Side-chain chemistry at the interface between a minibinder and YgiN

A binding site built from helices poses an awkward chemical problem. Most of its backbone polar groups are already paired, so a partner must fit an uneven surface of side chains, covering the nonpolar ones without cutting their charged neighbours off from water. The site examined here, on the quinol monooxygenase YgiN from Acidobacteriaceae, was of this kind, with glycine, proline and aliphatic residues lying among polar and charged ones. All structures and changes in binding described below were predicted by computer, and none was measured.

The target sequence was: MAEVRVIARAVAREDKADELKALLSGLVVPTRAEAGCVYDDLFESNLPGIFVFNELWQSQAHLDAHAASSHFKQIFGKADQILAEPLEVNLLTAVG

The starting design, a minibinder of 79 residues, was: SEEAEFLKKMLELLREAMSKGDYDKARELMQYLFENSEDDYIQVYVGVDVSKFTDKHVEEMFEVLEKLIEDIIKKLESQ

This is the structural model for those sequences.
């Protein structure tokens, strides 16, 4: 099965960066405990209010199950109110 | 409030379990917390199966929960 590399970018609404950071931080451990999660790390950008998840999943099916999980839905159900734009999810293929 | 007192007690018990390295007890407490808290930000974890957490996941989750619970208690007591 081909591994799936993911970069997800979240942008907070004005004055919501701390709230978004706290909310997204709560997603990390439940995600790391999911089947097929090789790693999932959350980073804060030097640009204010921007956060990036760096993820590797064992397969597309595992990533699909993650997106359907209760913790993903619950956290992003709340984050939707504080995101400036929809979560940007990019699937990546290594070039270098 | 009743929720604040519940959360204070849960945090006390979690700290005790973690200090003893009793990760099974910590998992039990986390599951109980998720299922019984009235707080919207804790309720996001209701569907999480903590029995799947390794001891390392428990340590990492405790760091997140300790800060979250402290912040919630502070907010509840400042109303």

In the starting model, the binder met two helical stretches of the target, one spanning Glu19 to Ala33 and the other Ser70 to Lys78. Its third helix supplied Tyr41 and Val44 along with Tyr45, the following loop supplied Val48 and Phe53, and its fourth helix supplied His57, Glu60 and Met61. Each mutant carried one swap in the binder and was compared with the baseline, meaning the best design up to that point.

His57Gln, in the fourth helix, lowered predicted affinity. The histidine had rested against Val29, Arg32 and Ala33 of the target, whereas glutamine kept Val29 and Ala33 but lost Arg32. The flat imidazole ring probably offered the arginine a better surface than a flexible amide could, and the starting design remained the baseline.

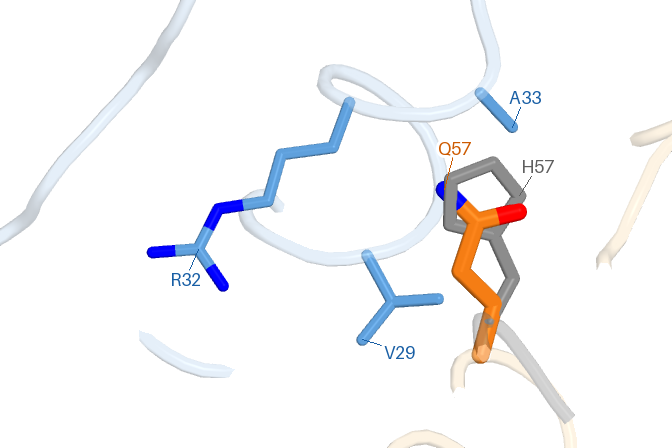
His57Gln beside target Val29, Arg32 and Ala33, with the old side chain in gray, the new one in orange and target residues in blue. Dashes in these pictures mark polar contacts in a single prediction; the discussion ignores those that don't recur across predictions.

With Val64Ser, further along the same helix, predicted affinity fell sharply. Valine and serine both only grazed Ser25 and Gly26 of the target, and the binder's Met61 even gained a contact with target Pro30, so the contacts did not explain the loss. One possibility was that this position needed nonpolar bulk, which a small hydroxyl-bearing side chain could not supply.

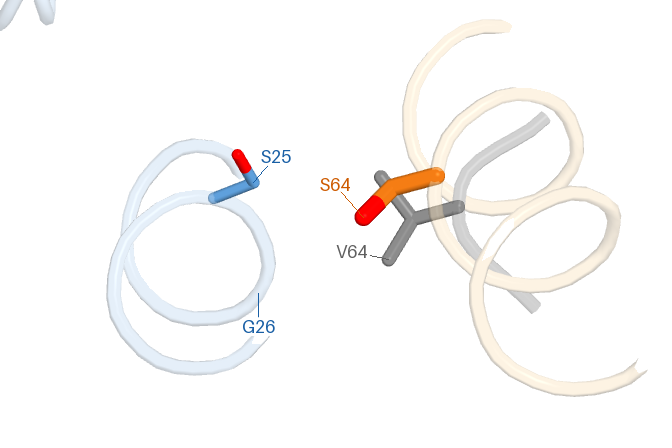
Val64Ser with Ser25 and Gly26 of the target.

Met61Phe, also in the fourth helix, raised predicted affinity. Methionine had lain against target Val29 alone, and phenylalanine kept that contact while extending to Pro30. Aromatic rings often pair well with proline rings, and a broad, rigid face plausibly covered this nonpolar patch better than a flexible chain. The swap was carried forward into the baseline.

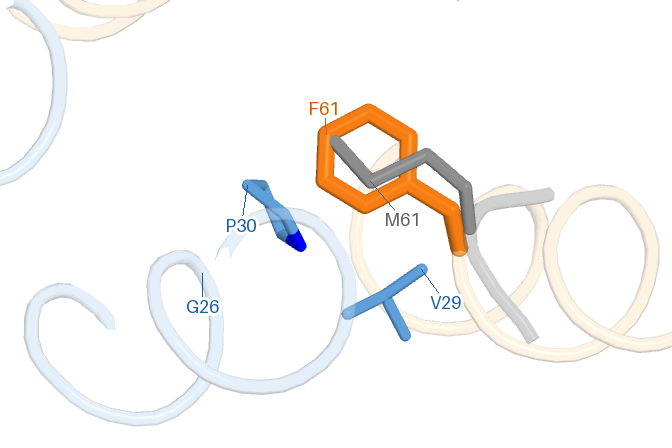
Met61Phe with Gly26, Val29 and Pro30 of the target.

Val64Gln, made on this new baseline, caused predicted affinity to fall. Where valine had brushed target Ser25 and Gly26, glutamine brushed only Ser25, so its extra length bought no closer fit. The contact change was small, but the result agreed with the serine mutant in suggesting that polar side chains were poorly suited here. Valine was retained.

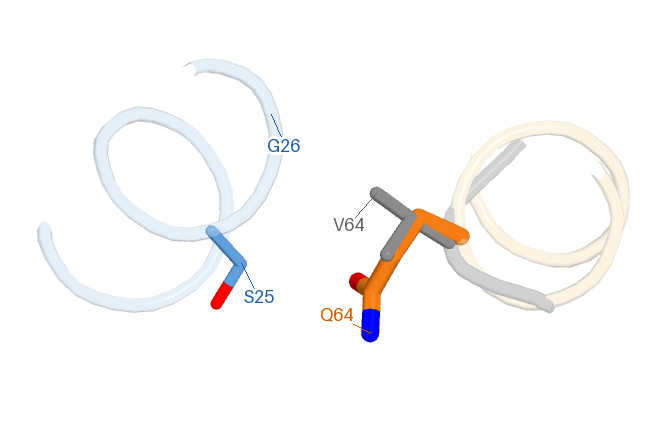
Val64Gln near target Ser25 and Gly26.

The loop swap Phe53Gly brought a steep fall in predicted affinity. In the baseline, the phenyl ring covered Val29, Pro30 and Ala33 of the target. The mutant could not be placed on the target with confidence, leaving its contacts unknown. Glycine removed the whole side chain and would also have loosened the backbone, and either effect might have unsettled the loop.

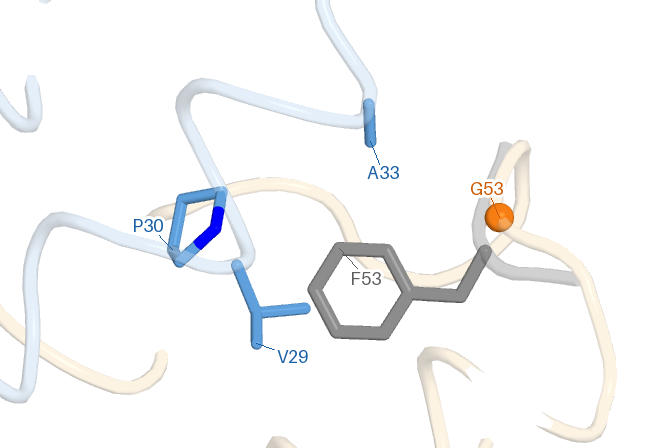
Phe53Gly laid onto the earlier design's pose, with target Val29, Pro30 and Ala33.

At the neighbouring loop position, Lys52Phe also lowered predicted affinity greatly. Lysine had made only glancing contact with target Ala33, yet the mutant had no reliable binding pose. So marginal a contact could not account for this. The lysine may have served the binder itself, keeping the loop solvated where a hydrophobic ring would favor another conformation.

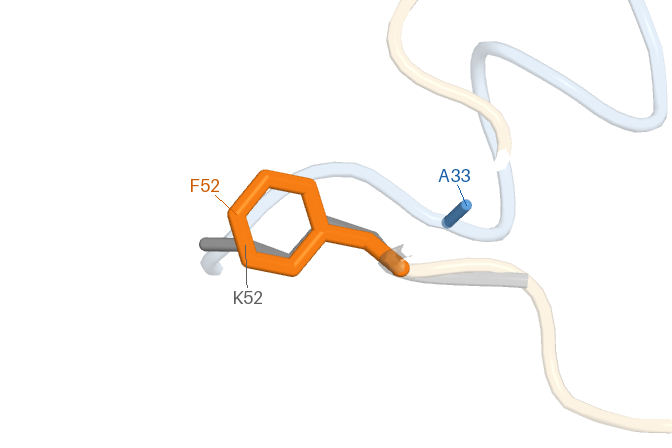
Lys52Phe superimposed on the earlier design's pose, beside target Ala33.

When Tyr45Ile was introduced into the third helix, predicted affinity dropped far below the baseline. Tyrosine had pressed against target Gly26 and Pro30 and formed a hydrogen bond to the Gly26 backbone, which the absence of a side chain leaves accessible. The mutant's placement was uncertain. Isoleucine is shorter and has no hydroxyl, so it presumably could reproduce neither the reach nor the bond.

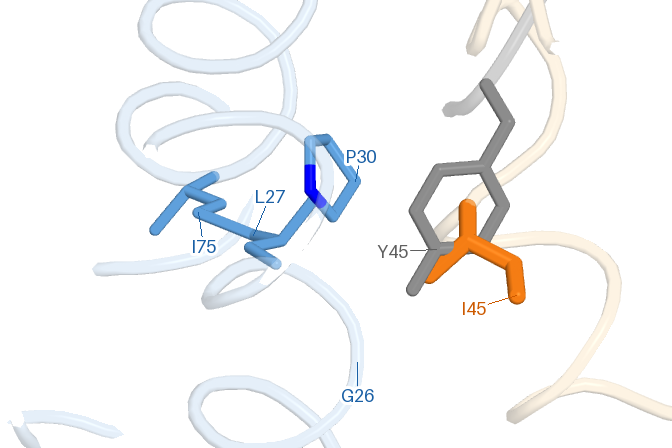
Tyr45Ile among target Gly26, Leu27, Pro30 and Ile75.

Phe53Pro produced a large fall in predicted affinity. The ring that had covered target Val29, Pro30 and Ala33 was again gone, and again no dependable pose emerged. Since proline stiffens a backbone and glycine frees it, their shared outcome pointed to the missing aromatic side chain, although each might also have distorted the loop.

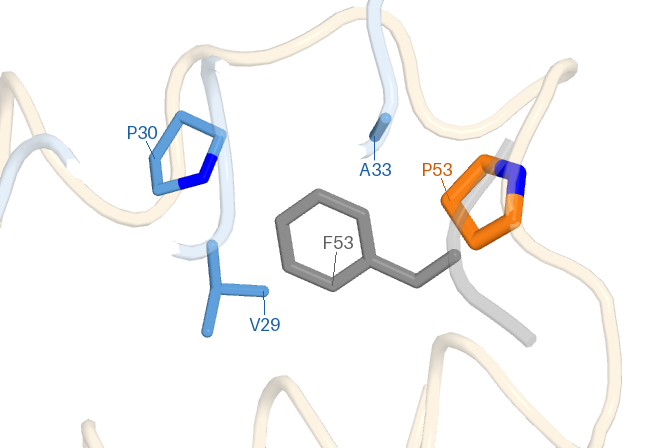
Phe53Pro with Val29, Pro30 and Ala33 of the target.

With Tyr41Pro, in the third helix, predicted affinity fell. Tyrosine had hydrogen-bonded to target Glu19 and leaned on Leu23 and Lys78, whereas proline held no consistent contact with the target. The loss probably reflected those missing interactions, perhaps compounded by proline's inability to donate a helical backbone hydrogen bond.

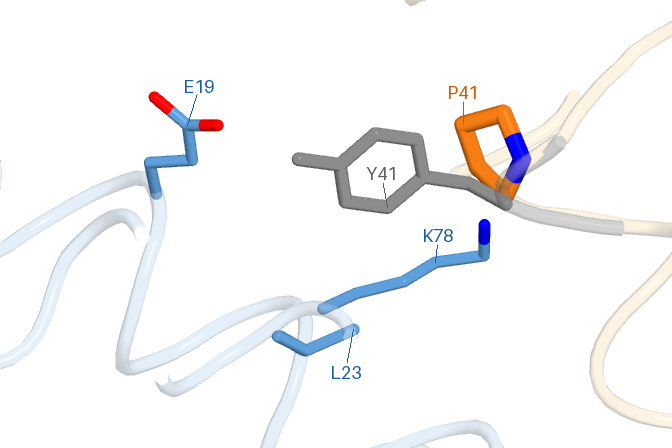
Tyr41Pro with target Glu19, Leu23 and Lys78.

Val48Ala, in the loop, sent predicted affinity steeply down. Valine had spanned target Pro30 and His71, linking the two helical stretches, but alanine reached only Pro30. New contacts of binder Tyr41 with target Glu19 and of binder Phe61 with target Gly26 did not compensate. The branched side chain apparently filled a space that a methyl group left partly empty.

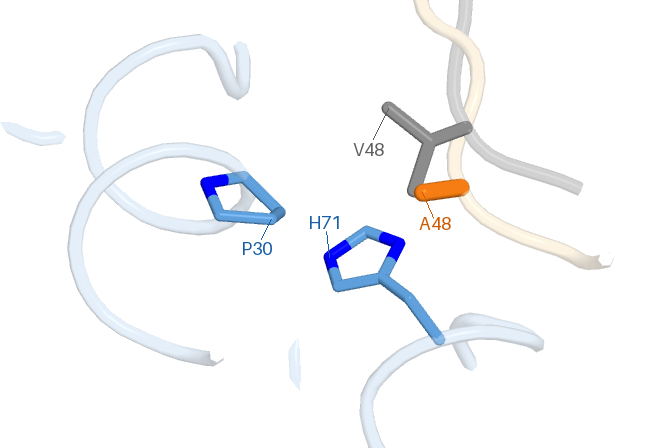
Val48Ala with Pro30 and His71 of the target.

Phe61Tyr lowered predicted affinity. The ring still met target Val29 and Pro30, and now also touched Gly26 and hydrogen-bonded to its backbone, while the binder's Tyr45 lost its own bond to that backbone. Elsewhere, binder Tyr41 and Tyr45 gained contacts with target Glu19 and Ile75, respectively, and the backbone of binder Gly47 bonded to target Gln74. The two tyrosines may have competed for one acceptor, so that the added hydroxyl displaced a better interaction. Phenylalanine stayed in the baseline.

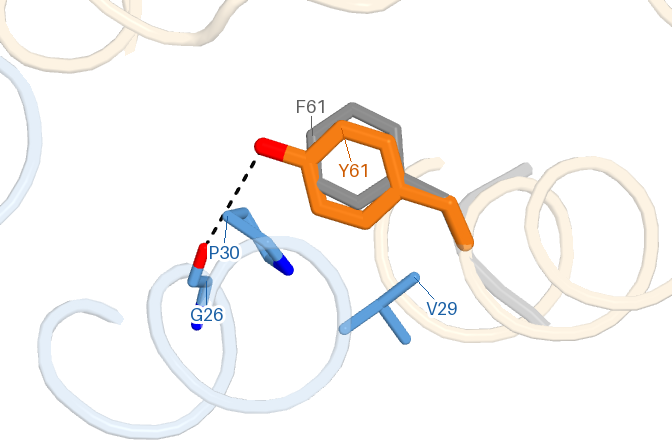
Phe61Tyr beside target Gly26, Val29 and Pro30.

For Phe61Leu, the fall in predicted affinity was large. Phenylalanine had covered target Val29 and Pro30, but the leucine mutant yielded no trustworthy arrangement of the complex. Taken with methionine and tyrosine, this suggested that hydrophobicity alone was insufficient, and that the patch was best matched by a flat ring without a polar tip.

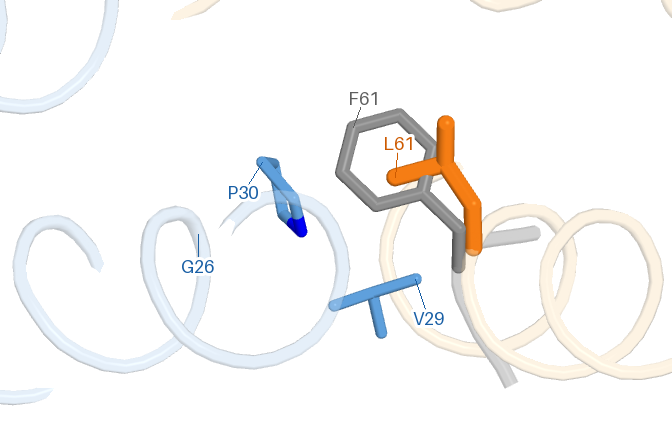
Phe61Leu with target Gly26, Val29 and Pro30.

With Gly47Asp, in the loop, predicted affinity rose. Glycine had scarcely reached target Ser70, whereas aspartate sat against it and formed a hydrogen bond, a natural pairing for a carboxylate and a serine. The backbone of binder Val44 also gained a hydrogen bond to target Gln74, while a salt bridge between binder Asp40 and target Lys78 was lost. The gains seemed to outweigh that loss, and Asp47 joined Phe61 in the baseline.

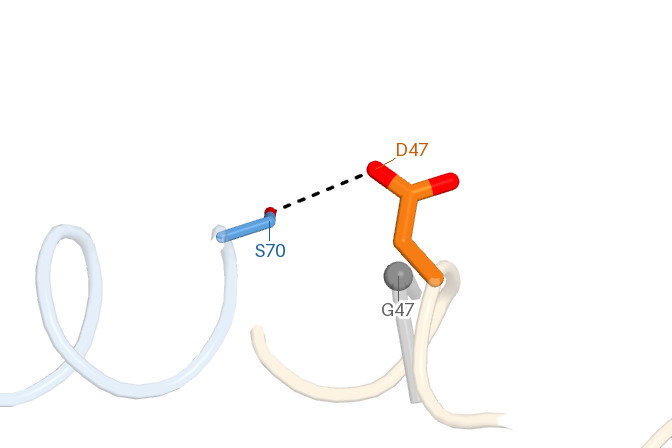
Gly47Asp beside Ser70 of the target.

His57Pro made predicted affinity fall sharply. Histidine had contacted target Val29, Arg32 and Ala33, and with proline the binder's position could not be established. Like glutamine, proline removed the imidazole, but it probably also disturbed the fourth helix, which carried Glu60 and Phe61 to the interface.

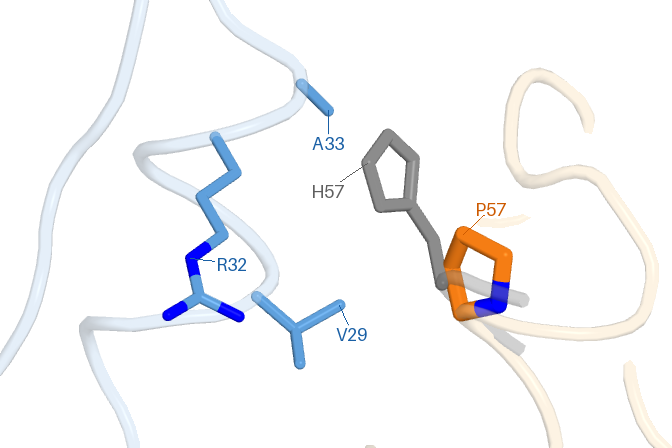
His57Pro with target Val29, Arg32 and Ala33.

Val44Lys, in the third helix, reduced predicted affinity. Valine had nestled among target Gln74, Ile75 and Lys78, with its backbone bonded to Gln74, while lysine merely skimmed Leu23, Gln74 and Ile75. Binder Tyr41 also lost its contacts with target Leu23 and Lys78, and binder Tyr45 its bond to target Gly26, although binder Asp47 gained a contact with target His71. A long, positively charged side chain near the target's Lys78 plausibly unseated this part of the helix, and the swap was not kept.

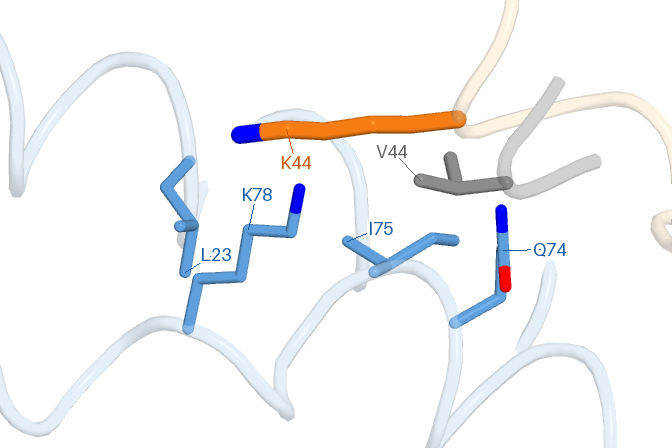
Val44Lys among target Leu23, Gln74, Ile75 and Lys78.

Val64Phe led to a rise in predicted affinity. Valine had only just reached target Ser25 and Gly26, and phenylalanine settled against both. Such small residues leave a shallow surface on a helix, which a large nonpolar ring could probably cover in a way that valine, serine and glutamine could not. The swap was kept.

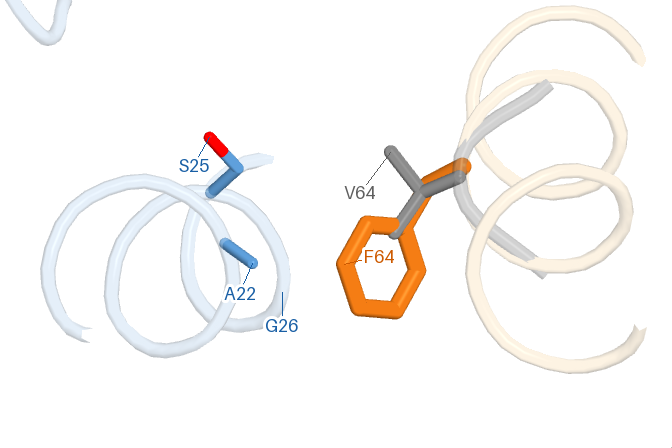
Val64Phe with Ala22, Ser25 and Gly26 of the target.

The best design overall was therefore Gly47Asp + Met61Phe + Val64Phe. Its predicted affinity was far above that of the starting design, and its interface was modelled with confidence.

Its sequence was: SEEAEFLKKMLELLREAMSKGDYDKARELMQYLFENSEDDYIQVYVDVDVSKFTDKHVEEFFEFLEKLIEDIIKKLESQ

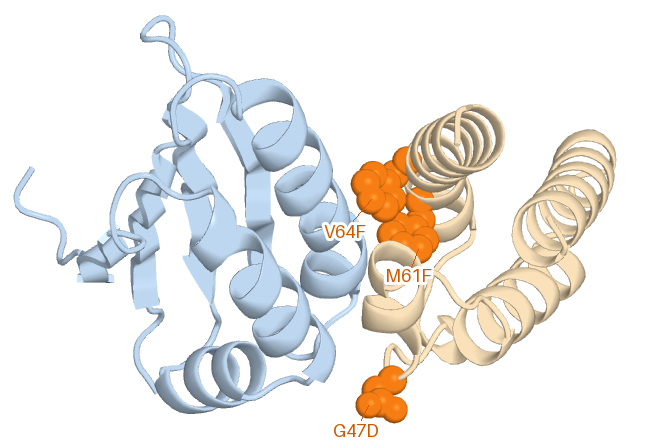
The whole final complex, with the target in pale blue, the binder in pale orange and the side chains changed by Gly47Asp + Met61Phe + Val64Phe as orange spheres.

Taken together, the predictions favored a binder that laid rings along the target helix from Ser25 to Ala33. Binder Phe64 covered target Ser25 and Gly26, Phe61 and Phe53 shared the patch around target Val29 and Pro30, and Tyr45 combined ring contact with a hydrogen bond to the target's Gly26 backbone. Toward the other helical stretch, compact branched side chains were preferred, with binder Val44 against target Gln74, Ile75 and Lys78, and binder Val48 between target Pro30 and His71. Binder Tyr41 still rested on target Leu23 and Lys78, although its bond to Glu19 was absent from the final model. Polar groups were favored where they had a specific partner, as binder Asp47 did in target Ser70 and binder His57 did in target Arg32. Binder Glu60 formed a salt bridge with the same arginine, but its contribution was not tested.

The predictions disfavored proline at binder positions 41, 53 and 57, loss of the aromatic ring at 45, 53, 57 or 61, and a smaller side chain at 48. They also went against lysine at 44, an added hydroxyl at 61, and serine or glutamine at 64. Aromatic bulk was not a general remedy, as position 52 showed, and it raised predicted affinity only where the new ring lay against the target's helical surface.